Q: What is the target?

A: A MazG nucleotide pyrophosphohydrolase domain-containing protein from Erysipelothrix urinaevulpis, possibly just one domain of it. The site is mostly helical, with many acidic side chains beside an aromatic patch. All structures and binding effects here are computed estimates that experiments would have to confirm.

Q: The target sequence is: MMNNTIEIIQSMREKFGWDQTDSIPFLIDALHEEVLELKESLNEFDQAFQDELADVLMYAISIAIDKGYDIEKIIYEKAKKVEKREY

The starting nanobody is: QVQLVESGGGLVQAGDSLRLSCAASGRTLILVLLAWFRQAPGKEREFVAAINWRTGTTYYADSVRGRFTISKDNAKNTVNLRMNSLKSEDTAIYYCAAMKRFSDFDPDNEENYRYWGQGTQVTVSS

Here is the predicted structure of the unmutated complex.
Amino acid sequence: MMNNTIEIIQSMREKFGWDQTDSIPFLIDALHEEVLELKESLNEFDQAFQDELADVLMYAISIAIDKGYDIEKIIYEKAKKVEKREY
Amino acid sequence: QVQLVESGGGLVQAGDSLRLSCAASGRTLILVLLAWFRQAPGKEREFVAAINWRTGTTYYADSVRGRFTISKDNAKNTVNLRMNSLKSEDTAIYYCAAMKRFSDFDPDNEENYRYWGQGTQVTVSS
Repeated sequence: MMNNTIEIIQSMREKFGWDQTDSIPFLIDALHEEVLELKESLNEFDQAFQDELADVLMYAISIAIDKGYDIEKIIYEKAKKVEKREY
Repeated sequence: QVQLVESGGGLVQAGDSLRLSCAASGRTLILVLLAWFRQAPGKEREFVAAINWRTGTTYYADSVRGRFTISKDNAKNTVNLRMNSLKSEDTAIYYCAAMKRFSDFDPDNEENYRYWGQGTQVTVSS
């Protein structure tokens, strides 16, 4: 499931050349703007909220793709640390 | 939120030139296209021109190709429409509109533009 999502996002980015033009700093700044759009969409139709959430996820996943991270692995390892409550 | 503010409209004579400006503010990093649309009295709103916010690629309606030039100024977050050889048929309210990056890339479809300005009147007397 995550591999299919990654493939969909990267295929879309390659179609428009965004995989070549977008820097990590740009993606982070755009992600920040989209999070604010998502917050405001709470006052809009549910479809608007879904669209903004998808945009947020696409920016965040794009960052992980460009860093070469294994998304499932980094989430799993972080979640396991939080579950242990050793802090 | 993106705010779009048009300026530069007015009354001119046929054959004159006019320059419109659209100032974009707010969350502009998530935009892909800025465009001009226009609506003449009693007509549907129609596409005029668009520019890719990042690459500078331009798009024009056939009715204005060769007469109008769209350009951007990244330092000012503005888009300009230079209108040459104006005709009475160019009389309309001109609207600035902006499209988000993850939209359909059909620049002439107004349904793809999420943010709209309030418009500026251009009147071309014969």

How are residues numbered?

A: Sequentially along each chain, not by an antibody scheme. Mutations are always in the binder, each set made on the incumbent, the best design so far.

Q: Do F102→W and F105→L give the target a stronger partner than the starting design?

A: Yes, a stronger one is predicted, and it becomes the incumbent. In CDR3, F102 lies against target M12, W18, D55, M58 and Y59; the larger tryptophan also reaches I9 and R13. L105 keeps target F16 and adds W18. Fuller coverage of this largely hydrophobic patch may explain the gain, though the mutations share the credit.

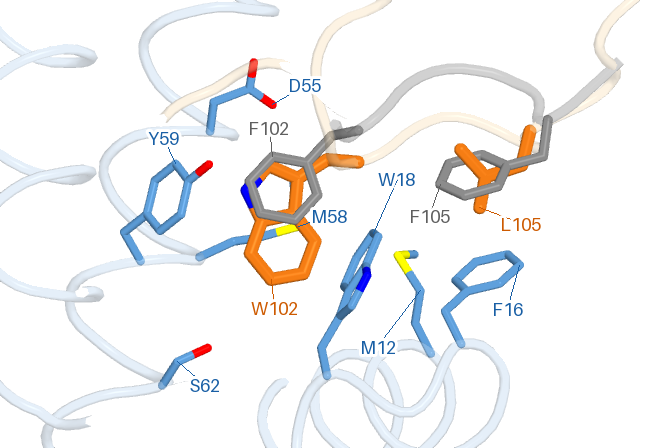
F102→W and F105→L near target M12, F16, W18 and Y59, with old side chains gray, new ones orange and target residues blue. Each close-up shows one of several predicted models, with close polar atoms joined by dashes; the text counts only contacts that most of the models share.

Q: Identify the impact of R27→D, R101→K, S103→Y and L105→I.

A: Predicted binding strength drops sharply, with no reliable pose. In the incumbent, CDR1's R27 forms salt bridges with target E37 and E40, which aspartate would probably repel. The three CDR3 mutations cannot be judged separately.

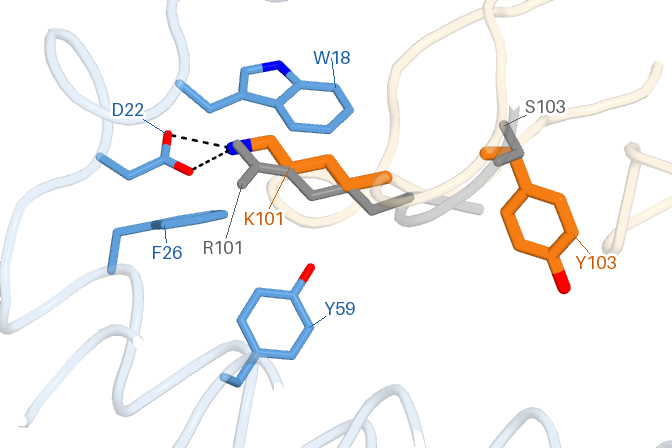
R101→K and S103→Y near target W18, D22, F26 and Y59.

Q: Say whether R27→K, W102→Y, L105→G and Y115→W raise binding.

A: They don't; predicted binding falls steeply. K27 preserves the salt bridges, but Y102 no longer reaches target I9 and R13, G105 leaves F16 and W18, and W115 gives up a hydrogen bond to E37. Keeping the charge is apparently not enough to offset these losses.

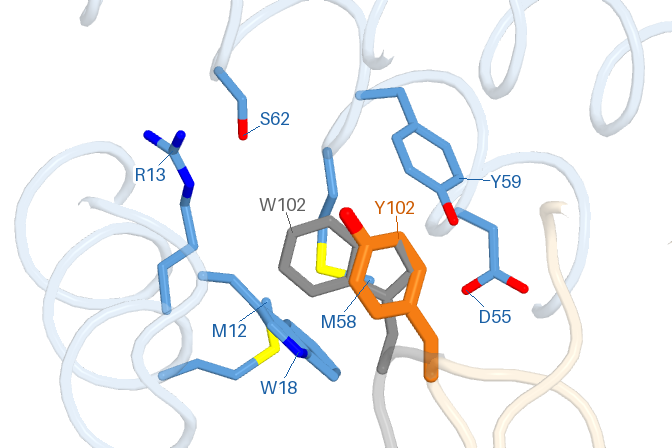
W102→Y near target M12, R13, W18 and Y59.

Q: Do T28→M and T55→F weaken or strengthen the grip?

A: They strengthen it in the prediction, and both carry forward. CDR2's T55 has no steady contact, whereas phenylalanine rests against target T21, plausibly burying more surface. In CDR1, M28 only grazes target E33, as threonine does, so the contacts say little about its role.

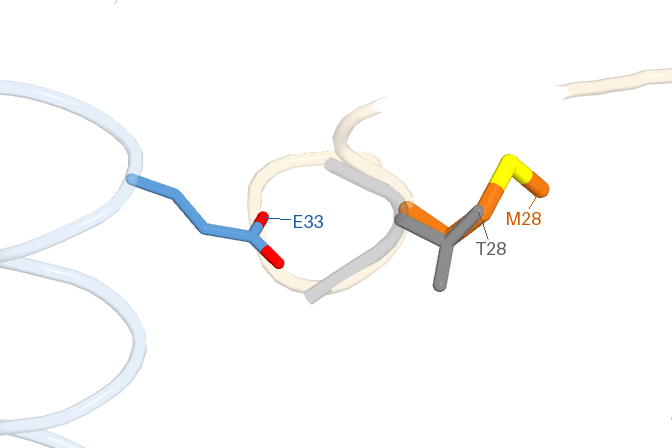
T28→M beside target E33.

Q: Would I30→V, R54→S, L105→N and Y115→F make the binder better?

A: Probably not; it looks far worse. In CDR1, the shorter V30 only skims target A30, E33 and E34, where isoleucine sits snugly. In CDR2, S54 loses arginine's salt bridge to target D22 and its contact with F26. N105 loses target W18, and F115 lacks the hydroxyl that bonds to E37.

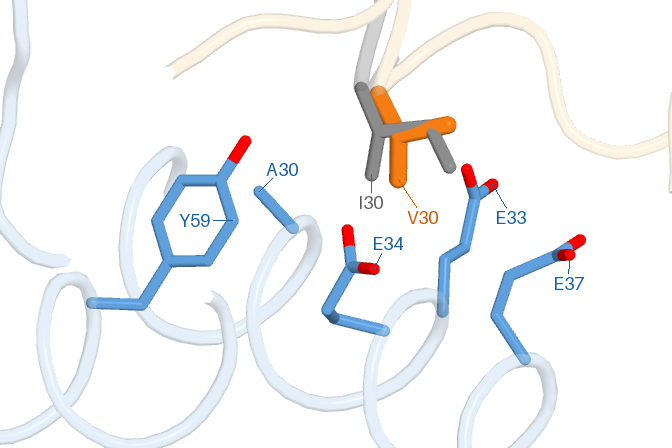
I30→V near target A30, E33, E34 and E37.

Q: Do M28→T and W102→F yield a stronger partner than the incumbent?

A: No, a much weaker one is predicted. Position 28 grazes target E33 either way, while F102 loses I9 and R13. That points toward the smaller ring, although neither reversion is tested alone.

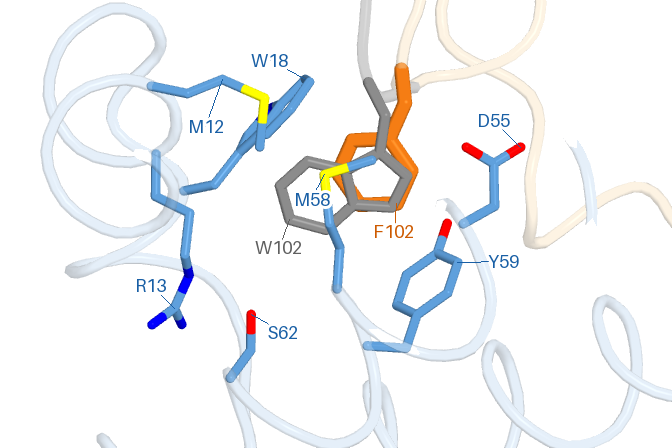
W102→F near target M12, R13, W18 and M58.

Q: What is the impact of N52→D, R101→K, S103→I and D104→E?

A: Predicted binding strength increases, making this the incumbent. E104, longer than aspartate, forms a salt bridge with target K15 and settles against F16. K101 keeps arginine's bridge to target D22 and its contacts with W18 and Y59. I103 brushes the hydrophobic patch, and CDR2's D52 makes no steady contact. Elsewhere, binder V32 gains target W18, while W102 loses M12. No single mutation can claim the improvement.

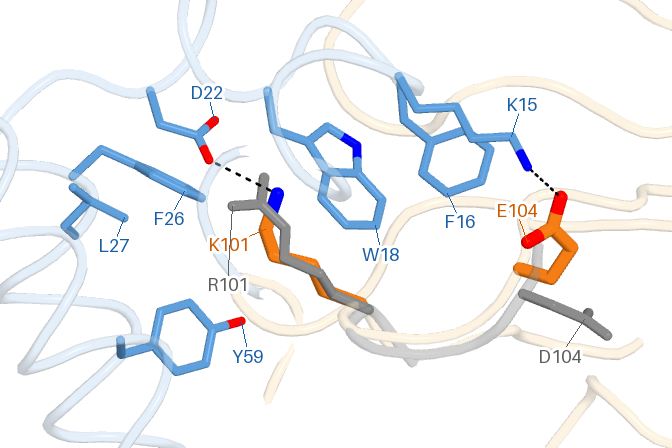
R101→K and D104→E near target K15, F16, W18 and D22.

Q: Say whether L29→F and Y115→M raise binding.

A: They don't; predicted binding is far lower, and the pose is uncertain. CDR1's L29 fits against target F26, D29, A30 and E33, where a rigid ring may be too bulky. Methionine also cannot supply tyrosine's hydroxyl to target E37.

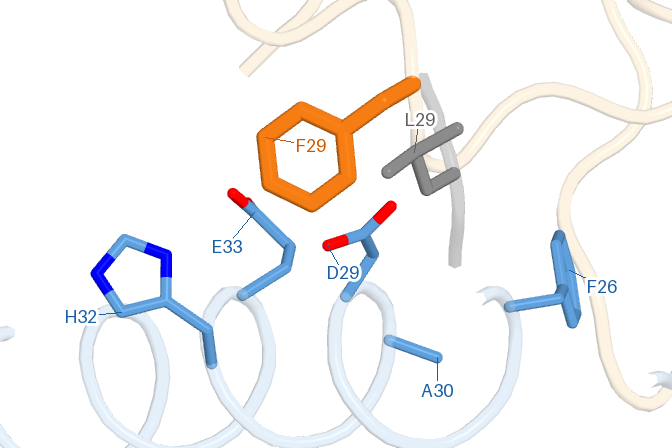
L29→F near target F26, D29, A30 and E33.

Q: Do K100→R and W102→F weaken or strengthen the grip?

A: They weaken the modelled grip greatly. In CDR3, R100 keeps lysine's salt bridges to target E34, E52 and D55 and even adds E37. But F102 again loses target I9 and R13, and binder E104 parts from K15. The extra charge pairing seems unable to compensate, though arginine may carry its own cost.

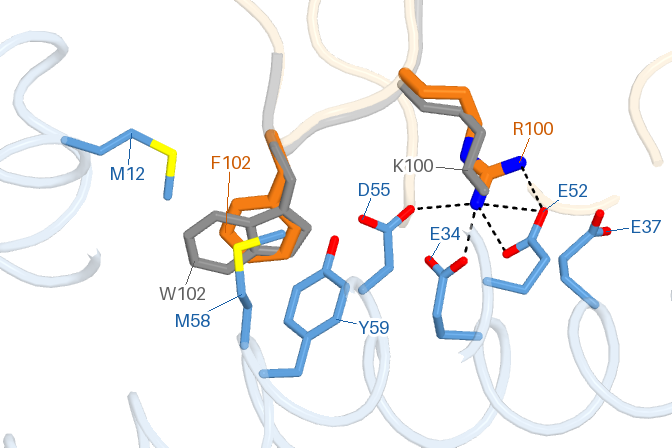
W102→F and K100→R near target E34, E52, D55 and Y59.

Q: Would K101→R and L105→Y make the binder better?

A: Probably not; it looks worse. R101 keeps the bridge to target D22 and adds F26, and Y105 meets F16 as leucine does. Nearby, binder V32 loses target W18 and E104 loses F16, but other contacts appear, so the decline has no clear explanation.

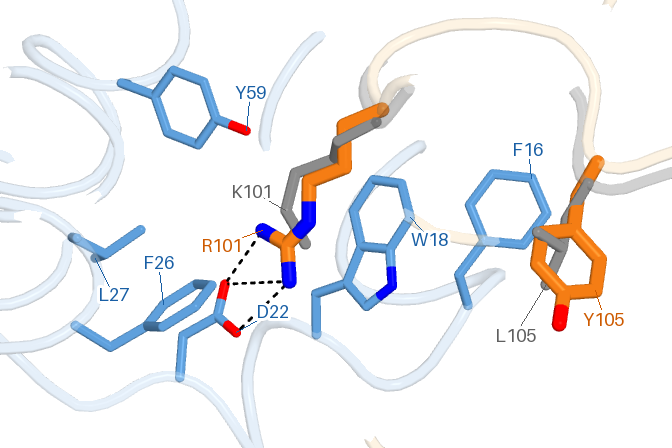
K101→R and L105→Y near target F16, W18, D22 and F26.

Q: Do R27→N and E104→I give the target a stronger partner?

A: No, a far weaker one is expected. Neutral N27 offers a hydrogen bond to target E37 in place of salt bridges to E37 and E40, and binder L29 and I30 lose their backbone hydrogen bonds to E33. I104 leaves target K15 and F16. Arginine may therefore help hold all of CDR1 in place.

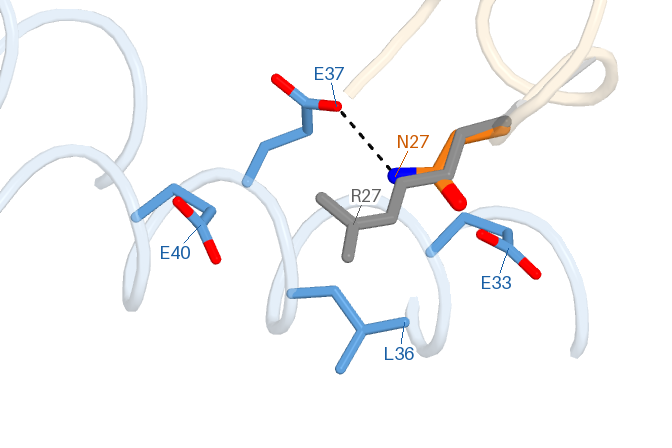
R27→N near target E33, L36, E37 and E40.

Q: Identify the impact of E104→D and L105→Y.

A: Predicted binding strength is about the same, and the incumbent stays. Both positions still touch target F16, but D104 loses the bridge to K15, which suggests that bridge is dispensable. Y105 seems tolerable here, hinting that K101→R is the costlier half of the earlier pair.

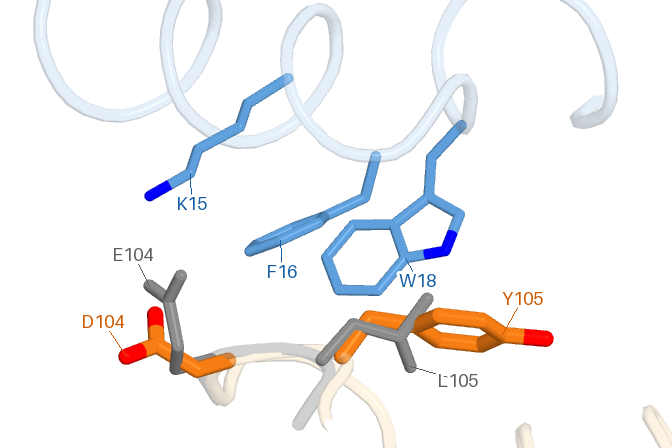
E104→D and L105→Y near target K15, F16 and W18.

Q: Say whether K101→H and E104→I raise binding.

A: They don't; they lower it greatly in the prediction. Histidine, shorter and mostly neutral, keeps target W18 and Y59 but loses the D22 salt bridge. I104 loses K15 and only grazes F16. Since the K15 bridge looks dispensable, the missing charge at 101 or the looser fit at 104 is a likelier cause.

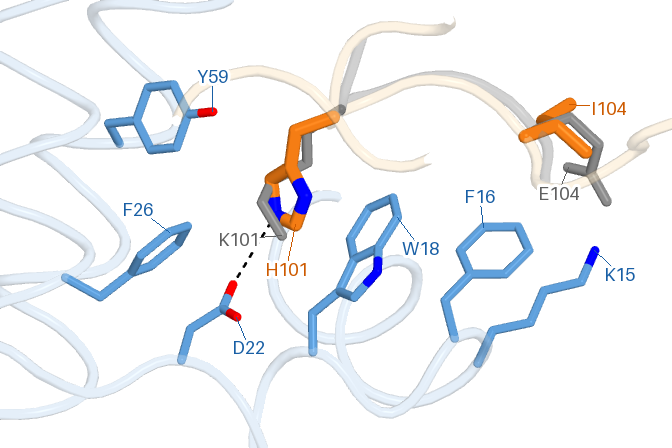
K101→H and E104→I near target K15, F16, W18 and D22.

Q: Do I30→F, V32→L, L105→S and R114→S weaken or strengthen the grip?

A: They weaken the predicted grip severely, leaving no dependable pose. I30 lies against target E33, E34 and E37, and V32 against W18, so larger residues could crowd CDR1. In CDR3, serines would probably forfeit L105's contact with target F16 and R114's salt bridge to E44.

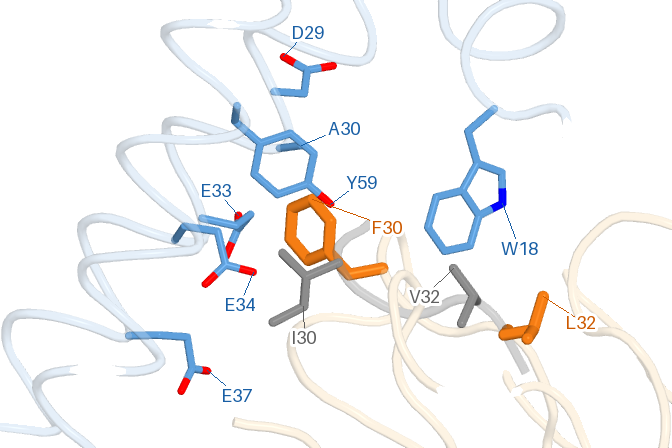
I30→F and V32→L near target W18, E33, E34 and E37.

Q: Would K100→L and L105→N make the binder better?

A: Probably not; it looks far worse, with no trustworthy placement. Leucine cannot balance the charges of target E34, E52 and D55 as lysine does, and polar asparagine is likely a poorer neighbour for F16.

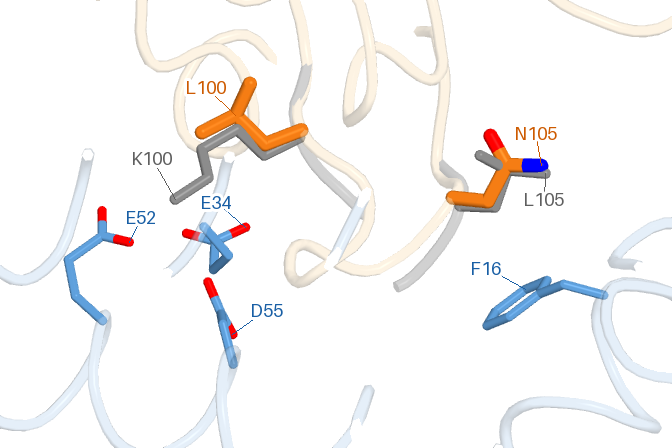
K100→L and L105→N, overlaid on the incumbent's pose, near target F16, E34, E52 and D55.

Q: Do R54→A and K100→Y yield a stronger partner?

A: No, a much weaker one is predicted, with an unresolved pose. R54 pairs with target D22, bonds to T21's backbone and leans on F26, all probably beyond alanine's reach. Y100 would put an uncharged ring into the acidic cluster.

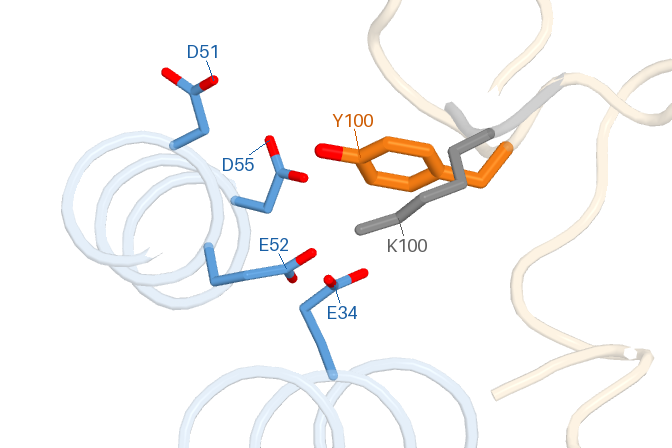
K100→Y, overlaid on the incumbent's pose, near target E34, D51, E52 and D55.

Q: What is the impact of L29→A, R54→M, W102→F and R114→Y?

A: Predicted binding strength decreases sharply, and no convincing pose emerges. Two well-seated hydrophobic side chains shrink, and the partners of target D22 and E44 lose their charge. Any of these could contribute.

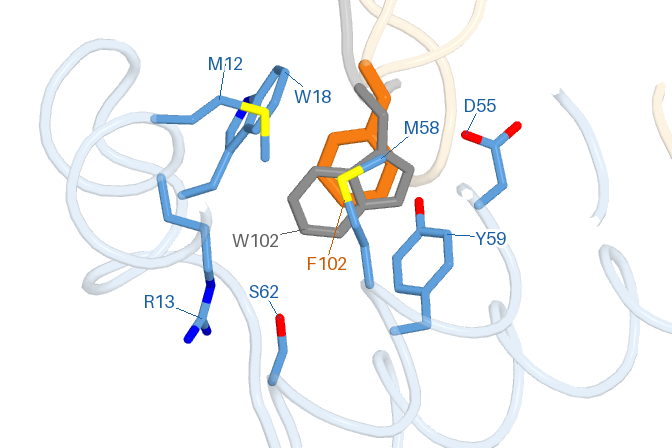
W102→F near target M12, R13, W18 and Y59.

Q: Say whether R27→H and R54→T raise binding.

A: They don't; predicted binding is far lower. H27 still touches target E33 and L36 and hydrogen-bonds to E37, but the salt bridges are gone. T54 loses target T21, D22 and F26. Short polar side chains seem poor substitutes for arginine's charge and reach.

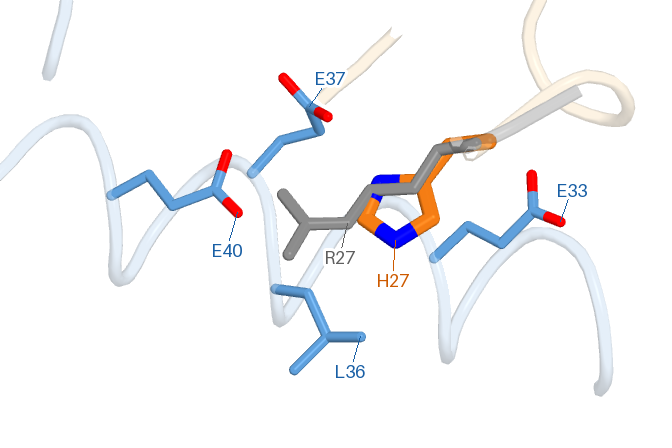
R27→H near target E33, L36, E37 and E40.

Q: Which design is best overall?

A: The seventh, carrying T28→M, N52→D, T55→F, R101→K, S103→I, D104→E, F102→W and F105→L. It is predicted to bind far better than the start, with a confidently modelled interface.

Its sequence is: QVQLVESGGGLVQAGDSLRLSCAASGRMLILVLLAWFRQAPGKEREFVAAIDWRFGTTYYADSVRGRFTISKDNAKNTVNLRMNSLKSEDTAIYYCAAMKKWIELDPDNEENYRYWGQGTQVTVSS

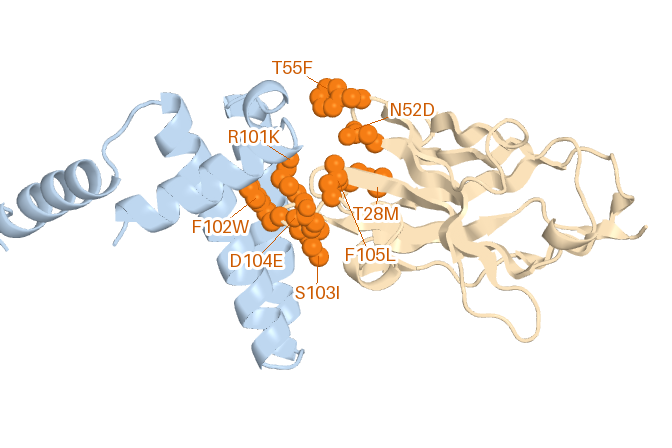
The final complex, with the target pale blue, the binder pale orange and side chains that differ from the start as orange spheres.

Q: What does this target want from a binder?

A: The predictions favor positive charges facing its acids: binder R27 at target E37 and E40, R54 and K101 at D22, K100 at E34, E52 and D55, and R114 at E44. They favor tryptophan at 102, spanning the patch from target I9 and R13 to W18 and Y59.

Around these anchors, they favor aliphatic L29, I30 and V32 in CDR1, F55 against target T21, and Y115's hydroxyl toward E37. Beside target F16, position 104 accepts either acid, and 105 appears to accept leucine or tyrosine.

They disfavor removing those positive charges, shrinking W102, resizing the CDR1 aliphatics, and placing isoleucine at 104 or a small or polar residue at 105. Because every design changes several positions, each preference remains an inference.